# Nanobody replacements at a loop of a RidA family protein

A proline, flanked by asparagines in a loop near the N-terminus, marks the site on this RidA family protein from Alphaproteobacteria. The binder is a 121-residue nanobody. Every structure and binding outcome described here is computed rather than measured.

Target sequence: MHRKIRPAELRTNPNYSHGIEVAPGNRFLAVAGQTGQRPDGSVPDGIAAQADLAWANVLTVLRETGMGPEHIVHYTSYIVSGVDTGPYDEARLRHLGAARPASTKIIVAGLARPELLCEVQAFAAAPVGTEEPVV

Starting nanobody: EVQLVESGGGLVQAGGFLRLSCELRGSTFKYYFVAWFRQAPGKEREFVAGMDVDAFYAEFVKGRFTISRDNAKSTVYLQMSSLKPEDTAIYFCARFVTDGDVDDPENYDYWGRGTQVTVSS

Co-folded model of the target and the binder:
């Protein structure tokens, strides 16, 4: 779908692509930062549960526009300093499935609420609909 | 509880073939990068090949080895062809855990016990 860019002269990491190229004819979706919040605003204990929810929330936003993880172009992970990143990475891989978008991971001092341990923002793209013009 | 179990090693003549298997038990296998390393006597472990959704190969084995996976069996395979005496080593599989280099053994959290491959001249 989108073209993965992995130059041979850069170090290769299997968890992401160095770039994702989007051709003309795509619609774009910006996904606001999602945290491990439940619909009622509560936040589960621990990075594993929060990461699972944050990624599930990203996918929920994608679904509203008929998109899935394969349409993600780039995402940024924000993880609070001192948090074990392993369970976060497990949740990310599980939700991304086969998708390997471009990625940035940042360790931060904190997020907007002190109980939040991670946050994910993303950009996605998908071809505009297949409907033919009625002429 | 996570285990990586290698099999398929053995003694083979130069120019021969072997298929190694690595089964991941006790954890979700799908989409994890699993790699093969090898260690000859007196040498350090070196990356051979690894795969999640894409395959990655060390330069010295390109064209001779092929990695594949079967998610239904939670198994990664290393098909080894045109074997040389220099390929004699213990072959280990390992699960990748970080955004670091795939050829650095310290970036792997679980290791198998290894399977011996011996290539005679």
């Amino acid at each position: 779908m989108h073209r993965k860019i992995r130059p041979a002269e850069l170090r290769t990491n299997p968890n992401y692509s160095h770039g994702i190229e989007v051709a003309p004819g795509n619609r774009f979706l910006a996904v606001a930062g999602q945290t491990g919040q439940r619909p009622d605003g509560s936040v589960p204990d621990g990075i594993a549960a929060q990461a699972d929810l944050a990624w599930a929330n990203v996918l929920t936003v994608l679904r509203e526009t008929g998109m899935g993880p394969e349409h993600i172009v780039h995402y940024t992970s924000y993880i609070v300093s001192g948090v074990d990143t392993g369970p976060y990475d497990e949740a990310r891989l599980r939700h991304l499935g086969a998708a390997r978008p471009a990625s940035t991971k940042i360790i931060v001092a904190g997020l907007a609420r002190p109980e939040l341990l991670c946050e994910v923002q993303a950009f996605a793209a998908a071809p505009v609909g297949t409907e033919e013009p009625v002429v | 509880e996570v285990q990586l179990v290698e099999s398929g090693g053995g003694l083979v003549q130069a120019g021969g073939f072997l298929r190694l298997s690595c089964e991941l038990r006790g954890s979700t296998f799908k989409y994890y990068f699993v790699a093969w390393f090898r260690q000859a006597p007196g040498k350090e472990r070196e990356f051979v090949a690894g795969m999640d959704v894409d395959a990655f190969y060390a330069e010295f084995v390109k064209g001779r080895f092929t990695i594949s996976r079967d998610n239904a069996k939670s198994t990664v395979y290393l098909q080894m062809s045109s074997l040389k005496p220099e390929d004699t080593a213990i072959y280990f599989c390992a699960r990748f855990v970080t955004d670091g280099d795939v050829d650095d053994p310290e970036n792997y959290d679980y290791w198998g016990r290894g399977t011996q491959v011996t290539v005679s001249s």

Numbering is sequential along each chain, not an antibody scheme. In the starting model, binder F33, F56, F96 and V102 surround the proline, target P14. Each candidate is compared with the template, the best design so far, and all replacements are in the binder.

## D to E at position 52, F to V at position 96

Predicted binding is much weaker. In the template, D52 in CDR2 forms a salt bridge with target R100, and F96 in CDR3 packs against target P14 and N15. Glutamate lengthens the acid and valine shrinks the packing surface, but no reliable pose emerges to show which matters.

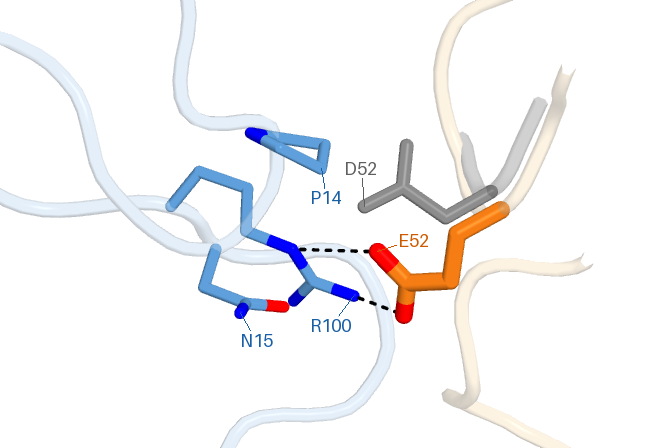
D to E at position 52 near target P14, N15 and R100, with the old side chain gray, the new one orange and target residues blue. Here and below, any dashes link polar atoms that lie close in one sampled model; the discussion ignores those that don't recur across predictions.

## F to I at position 33, F to T at position 96

This pair is predicted to destabilize the complex greatly. Both original rings, including F33 in CDR1, lie against target P14. Smaller, β-branched side chains may cover the proline poorly, although the candidate's placement is too uncertain to tell.

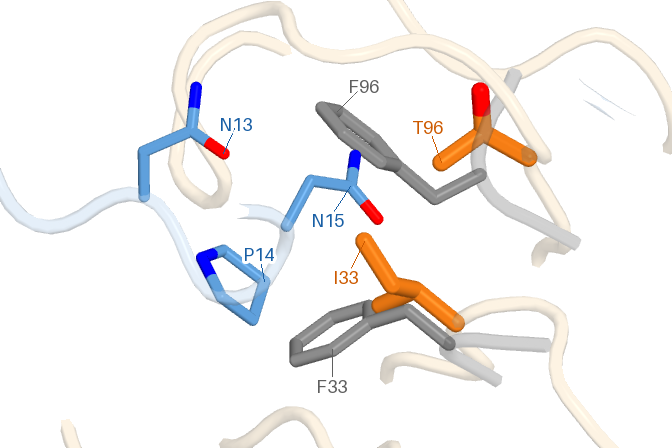
F to I at position 33 and F to T at position 96, with target N13, P14 and N15.

## D to A at position 54, F to M at position 56

Predicted binding is about unchanged. In CDR2, A54 gives up the salt bridges to target K4 and R6, while M56 only grazes target T12, where the ring packed on T12 and P14. Binder V53 leaves target A98, and binder Y32 gains a hydrogen bond to target E90. The lost contacts appear dispensable or compensated, and the template stays.

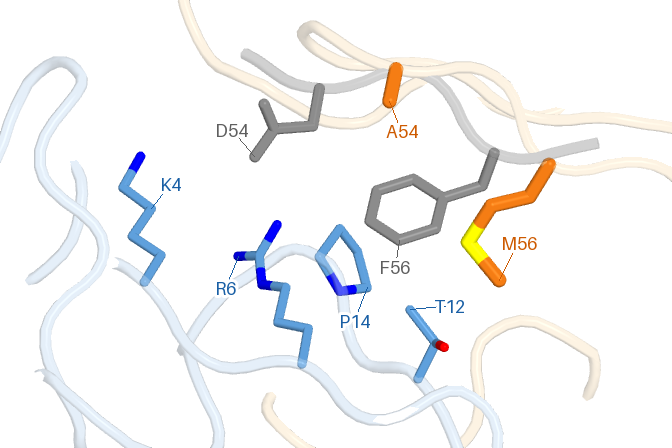
D to A at position 54 and F to M at position 56, with target K4, R6, T12 and P14.

## F to Y at position 33, D to T at position 103

The candidate's predicted binding is weaker, and its pose is unresolved. Tyrosine adds a hydroxyl to the ring that sat on target P14, possibly crowding it. Threonine removes a CDR3 charge that only brushed target R11, and could also contribute.

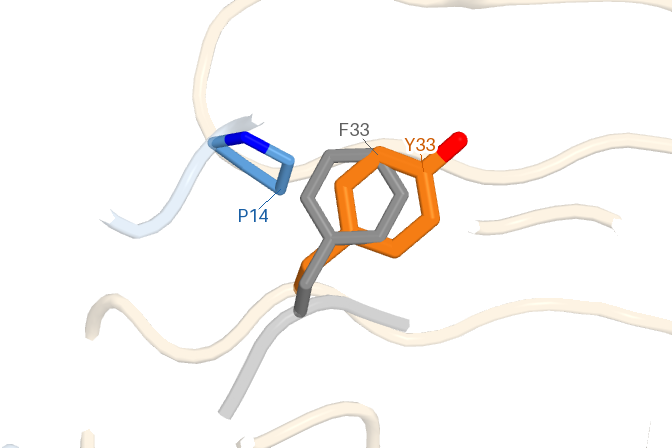
F to Y at position 33, with target P14.

## F to D at position 33, D to Y at position 99

These replacements are predicted to destabilize the complex severely, leaving no dependable pose. Aspartate puts a charge where a ring covered target P14. In CDR3, D99 bridged target R92 and K105, despite nearby target D89, and made a backbone hydrogen bond to target N13. Tyrosine cannot supply those salt bridges, so either replacement could be costly.

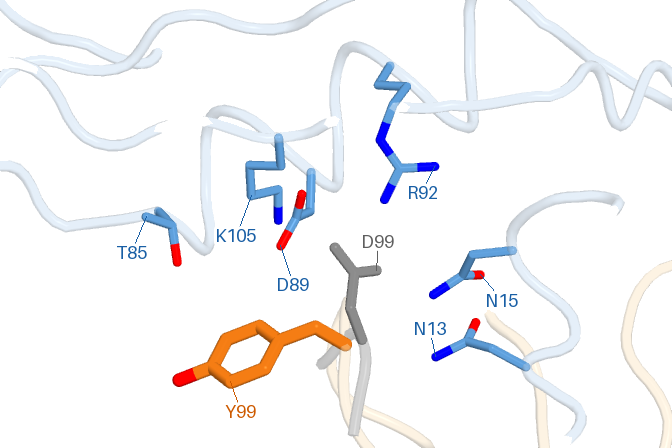
D to Y at position 99, laid onto the earlier design's pose, with target N13, N15, T85, D89, R92 and K105.

## D to S at position 54, T to R at position 98

Predicted binding holds roughly level, so the template is retained. S54 loses the salt bridges to target K4 and R6. In CDR3, R98 keeps the backbone hydrogen bond to target N15, adds a salt bridge to target D84, hydrogen-bonds to T85 and packs on D89. Losses in CDR2 may offset these gains, as binder D52, V53 and F56 part from target R100, A98 and P14, respectively.

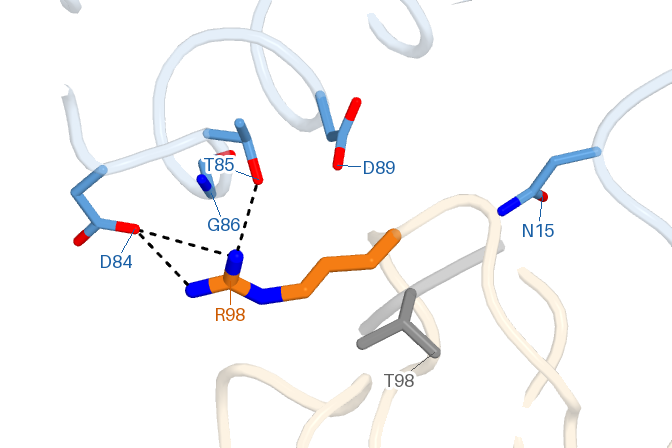
T to R at position 98, with target N15, D84, T85, G86 and D89.

## D to E at position 99, G to Q at position 100

Together these are predicted to destabilize the complex. Both original CDR3 residues made backbone hydrogen bonds to target N13. Glutamate keeps its charge but may overreach target R92 and K105, and glutamine adds bulk. Without a trustworthy pose, both explanations are tentative.

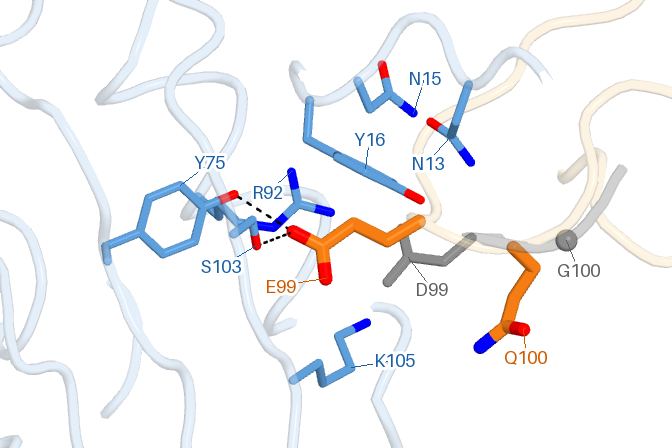
D to E at position 99 and G to Q at position 100, with target N13, N15, Y16, Y75, R92, S103 and K105.

## G to D at position 100, N to D at position 107

Predicted binding is stronger, and this candidate becomes the template. D100 preserves the backbone hydrogen bond to target N13, while position 107 in CDR3 has no persistent contact before or after. Binder F29 newly packs on target G97. Added negative charge may suit this arginine- and lysine-rich site, but the contacts do not establish the cause.

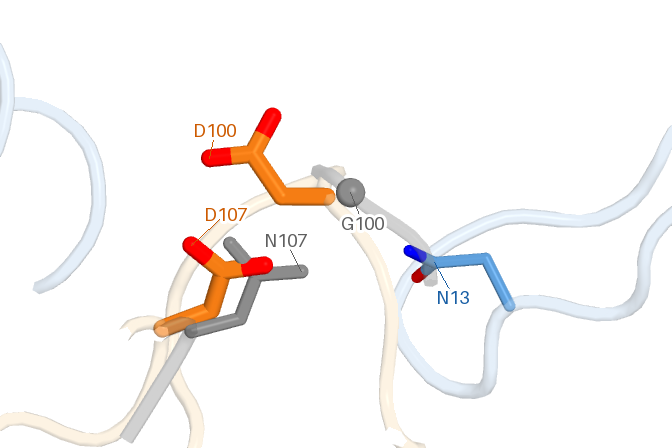
G to D at position 100 and N to D at position 107, with target N13.

## V to T at position 53, T to G at position 98

A large drop in predicted binding follows, with no credible pose. V53 packed on target A98, and threonine brings a hydroxyl to that nonpolar contact. Glycine may loosen CDR3 where the backbone of T98 bonded to target N15.

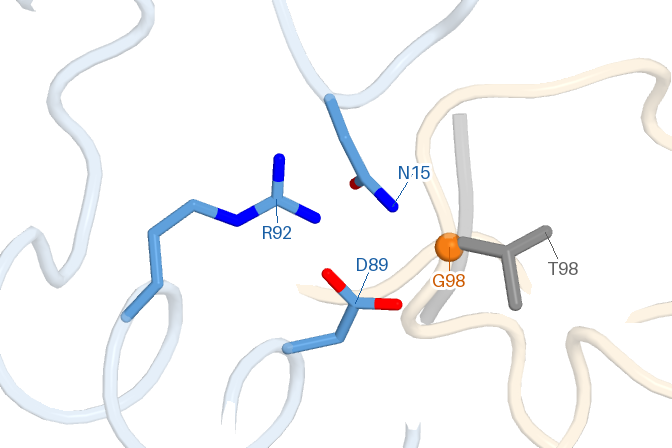
T to G at position 98, with target N15, D89 and R92.

## Y to H at position 31, R to Y at position 95

The pair is predicted to destabilize the complex strongly. Y31 in CDR1 lay across target G97 and A98, with a backbone hydrogen bond to target R100, and histidine offers a smaller, more polar ring. Tyrosine removes a CDR3 positive charge that lightly touched target E90. The new contacts cannot be modelled reliably.

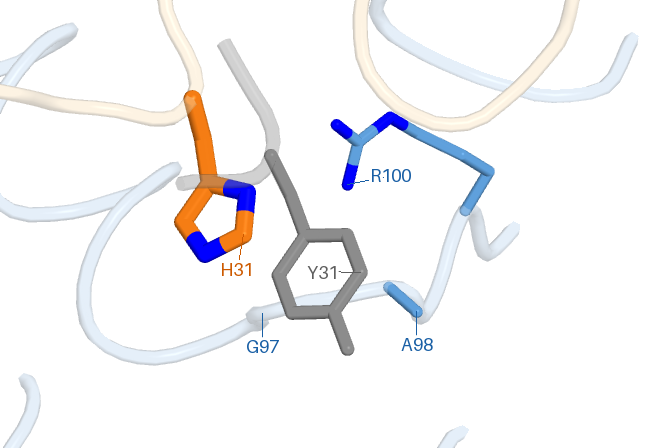
Y to H at position 31, with target G97, A98 and R100.

## D to N at position 52, F to Y at position 56

This combination is predicted to stabilize the complex and is carried forward. N52 trades the salt bridge with target R100 for a hydrogen bond to the backbone of target P14, which its amide can donate. Y56 still packs on target T12 and P14 and adds a hydrogen bond to target R6. The new bonds plausibly outweigh the losses, which include binder V97's backbone bond to target N15.

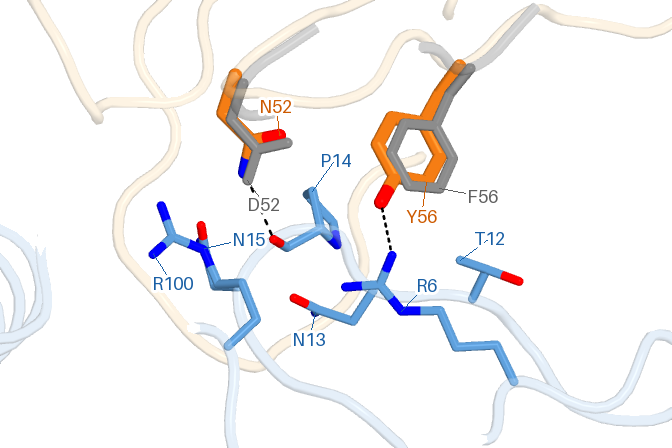
D to N at position 52 and F to Y at position 56, with target R6, T12, N13, P14, N15 and R100.

## S to N at position 27, F to L at position 96

Predicted binding strengthens, making this the new template. Position 27 in CDR1 has no lasting target contact in either form. L96 retains the packing on target P14 and the backbone hydrogen bond to N15 that F96 makes in the preceding template. Binder D101 gains packing on target R11 and T12 and a hydrogen bond to the T12 backbone. Leucine, which branches farther from the backbone than valine or threonine, may cover the proline while letting CDR3 settle closer.

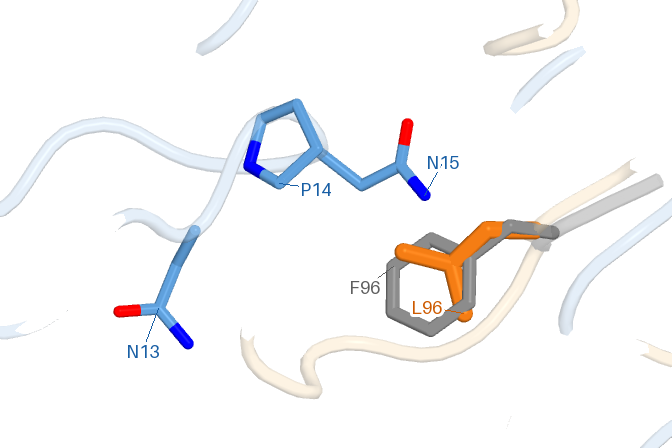
F to L at position 96, with target N13, P14 and N15.

## T to G at position 98, D to G at position 100

Little changes in predicted binding, and the template stands. G98 keeps the backbone bond to target N15. G100 makes one to target N13, whereas D100 by now only skims that loop. Binder Y32 gains packing on target E90, while binder D101 loses its hold on target T12. Main-chain bonding needs no side chain, which may explain the tolerance.

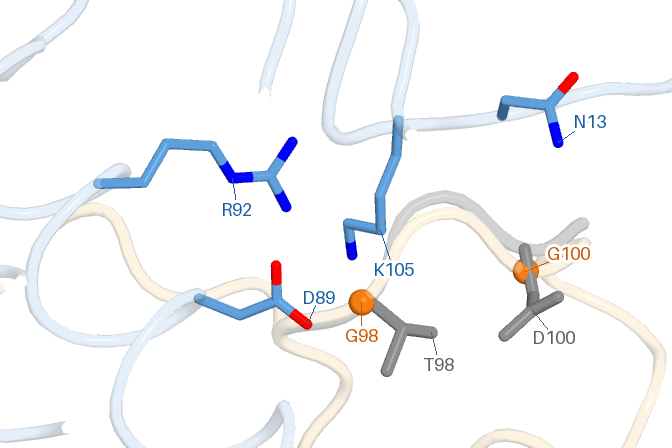
T to G at position 98 and D to G at position 100, with target N13, D89, R92 and K105.

## V to T at position 53, D to G at position 100

Here predicted binding is far weaker. T53 still packs on target A98, and G100 again bonds to target N13. Binder T98 gains contacts with target N13 and D89, and binder D107 bridges target R11. However, binder Y31 and L96 lose their backbone bonds to target R100 and N15, and binder R95 loses the template's salt bridge to target E90. T53 is the likelier cause, since both candidates carrying it fare badly while their other replacements are tolerated together.

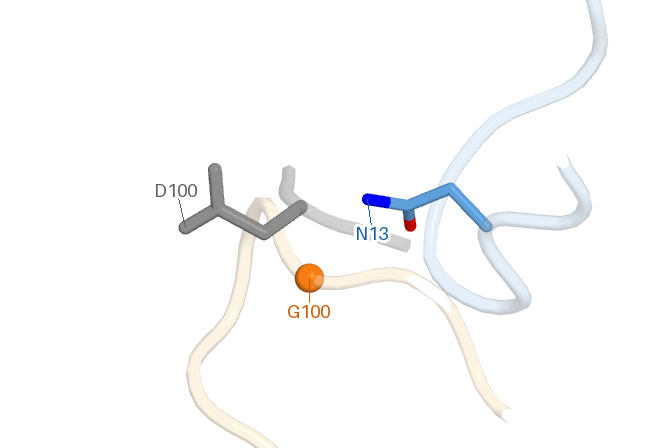
D to G at position 100, with target N13.

## Y to D at position 31, R to K at position 95

These replacements are predicted to destabilize the complex sharply, and no clear pose remains. Aspartate removes the ring from target G97 and A98. Lysine keeps the charge but may not reproduce arginine's packing and salt bridge with target E90. Positions 31 and 95 again change together, so their effects are inseparable.

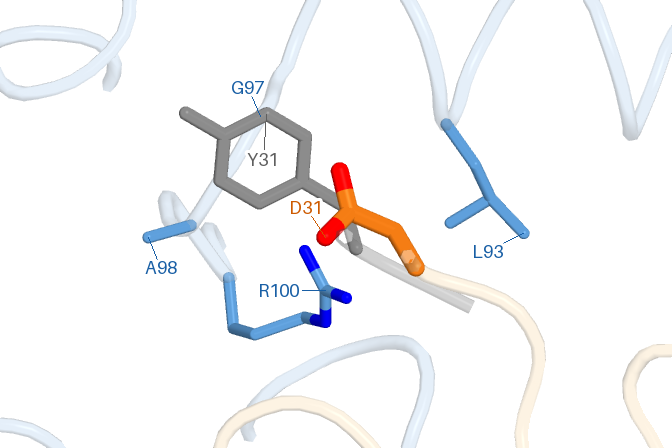
Y to D at position 31, with target L93, G97, A98 and R100.

## Y to W at position 32, Y to R at position 56

Predicted binding falls steeply. Y32 in CDR1 packed on target L93, where tryptophan may be too bulky. R56 replaces the ring on target T12 and P14 and could repel target R6, formerly a hydrogen-bond partner. The uncertain pose confirms neither idea.

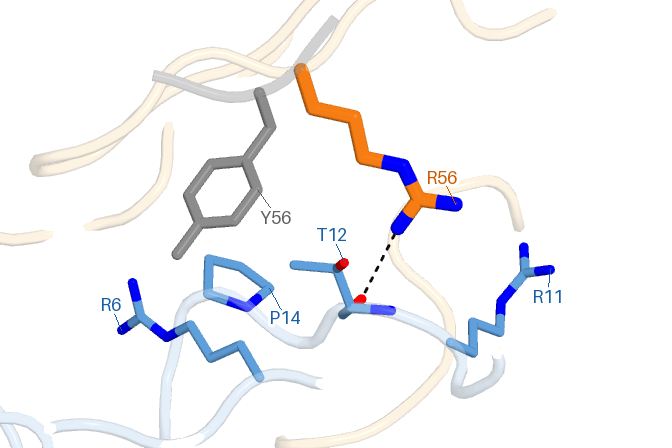
Y to R at position 56, with target R6, R11, T12 and P14.

## The final design

The best design carries N27, N52, Y56, L96, D100 and D107. Its predicted binding is much stronger than that of the starting nanobody, and its modelled interface is moderately confident.

Final nanobody: EVQLVESGGGLVQAGGFLRLSCELRGNTFKYYFVAWFRQAPGKEREFVAGMNVDAYYAEFVKGRFTISRDNAKSTVYLQMSSLKPEDTAIYFCARLVTDDDVDDPEDYDYWGRGTQVTVSS

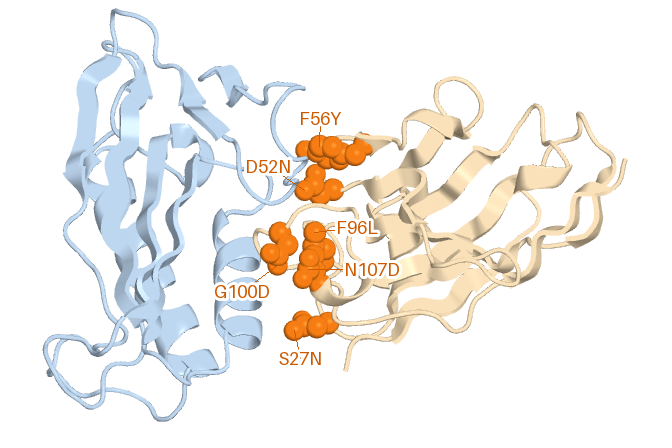
The final complex, with the target pale blue, the binder pale orange and side chains that differ from the start as orange spheres.

## What the target wants

The predictions favor a largely nonpolar enclosure of target P14 by binder F33, Y56, L96 and V102, with an amide at position 52 bonding to the proline's backbone. Alongside it, they favor binder Y31 and V53 against target A98, and Y32 against target L93. Short acids on the binder match the basic residues: D99 with target R92 and K105, and D101 and D103 with target R11. Binder R95 complements target E90. Positions 54, 98 and 100 appear more permissive.

The predictions argue against replacing F33, changing the rings at positions 31 and 32, or altering R95 or D99. They also disfavor threonine at 53, β-branched residues at 96 and arginine at 56. Because every replacement is tested in a pair, these preferences remain inferences about individual positions.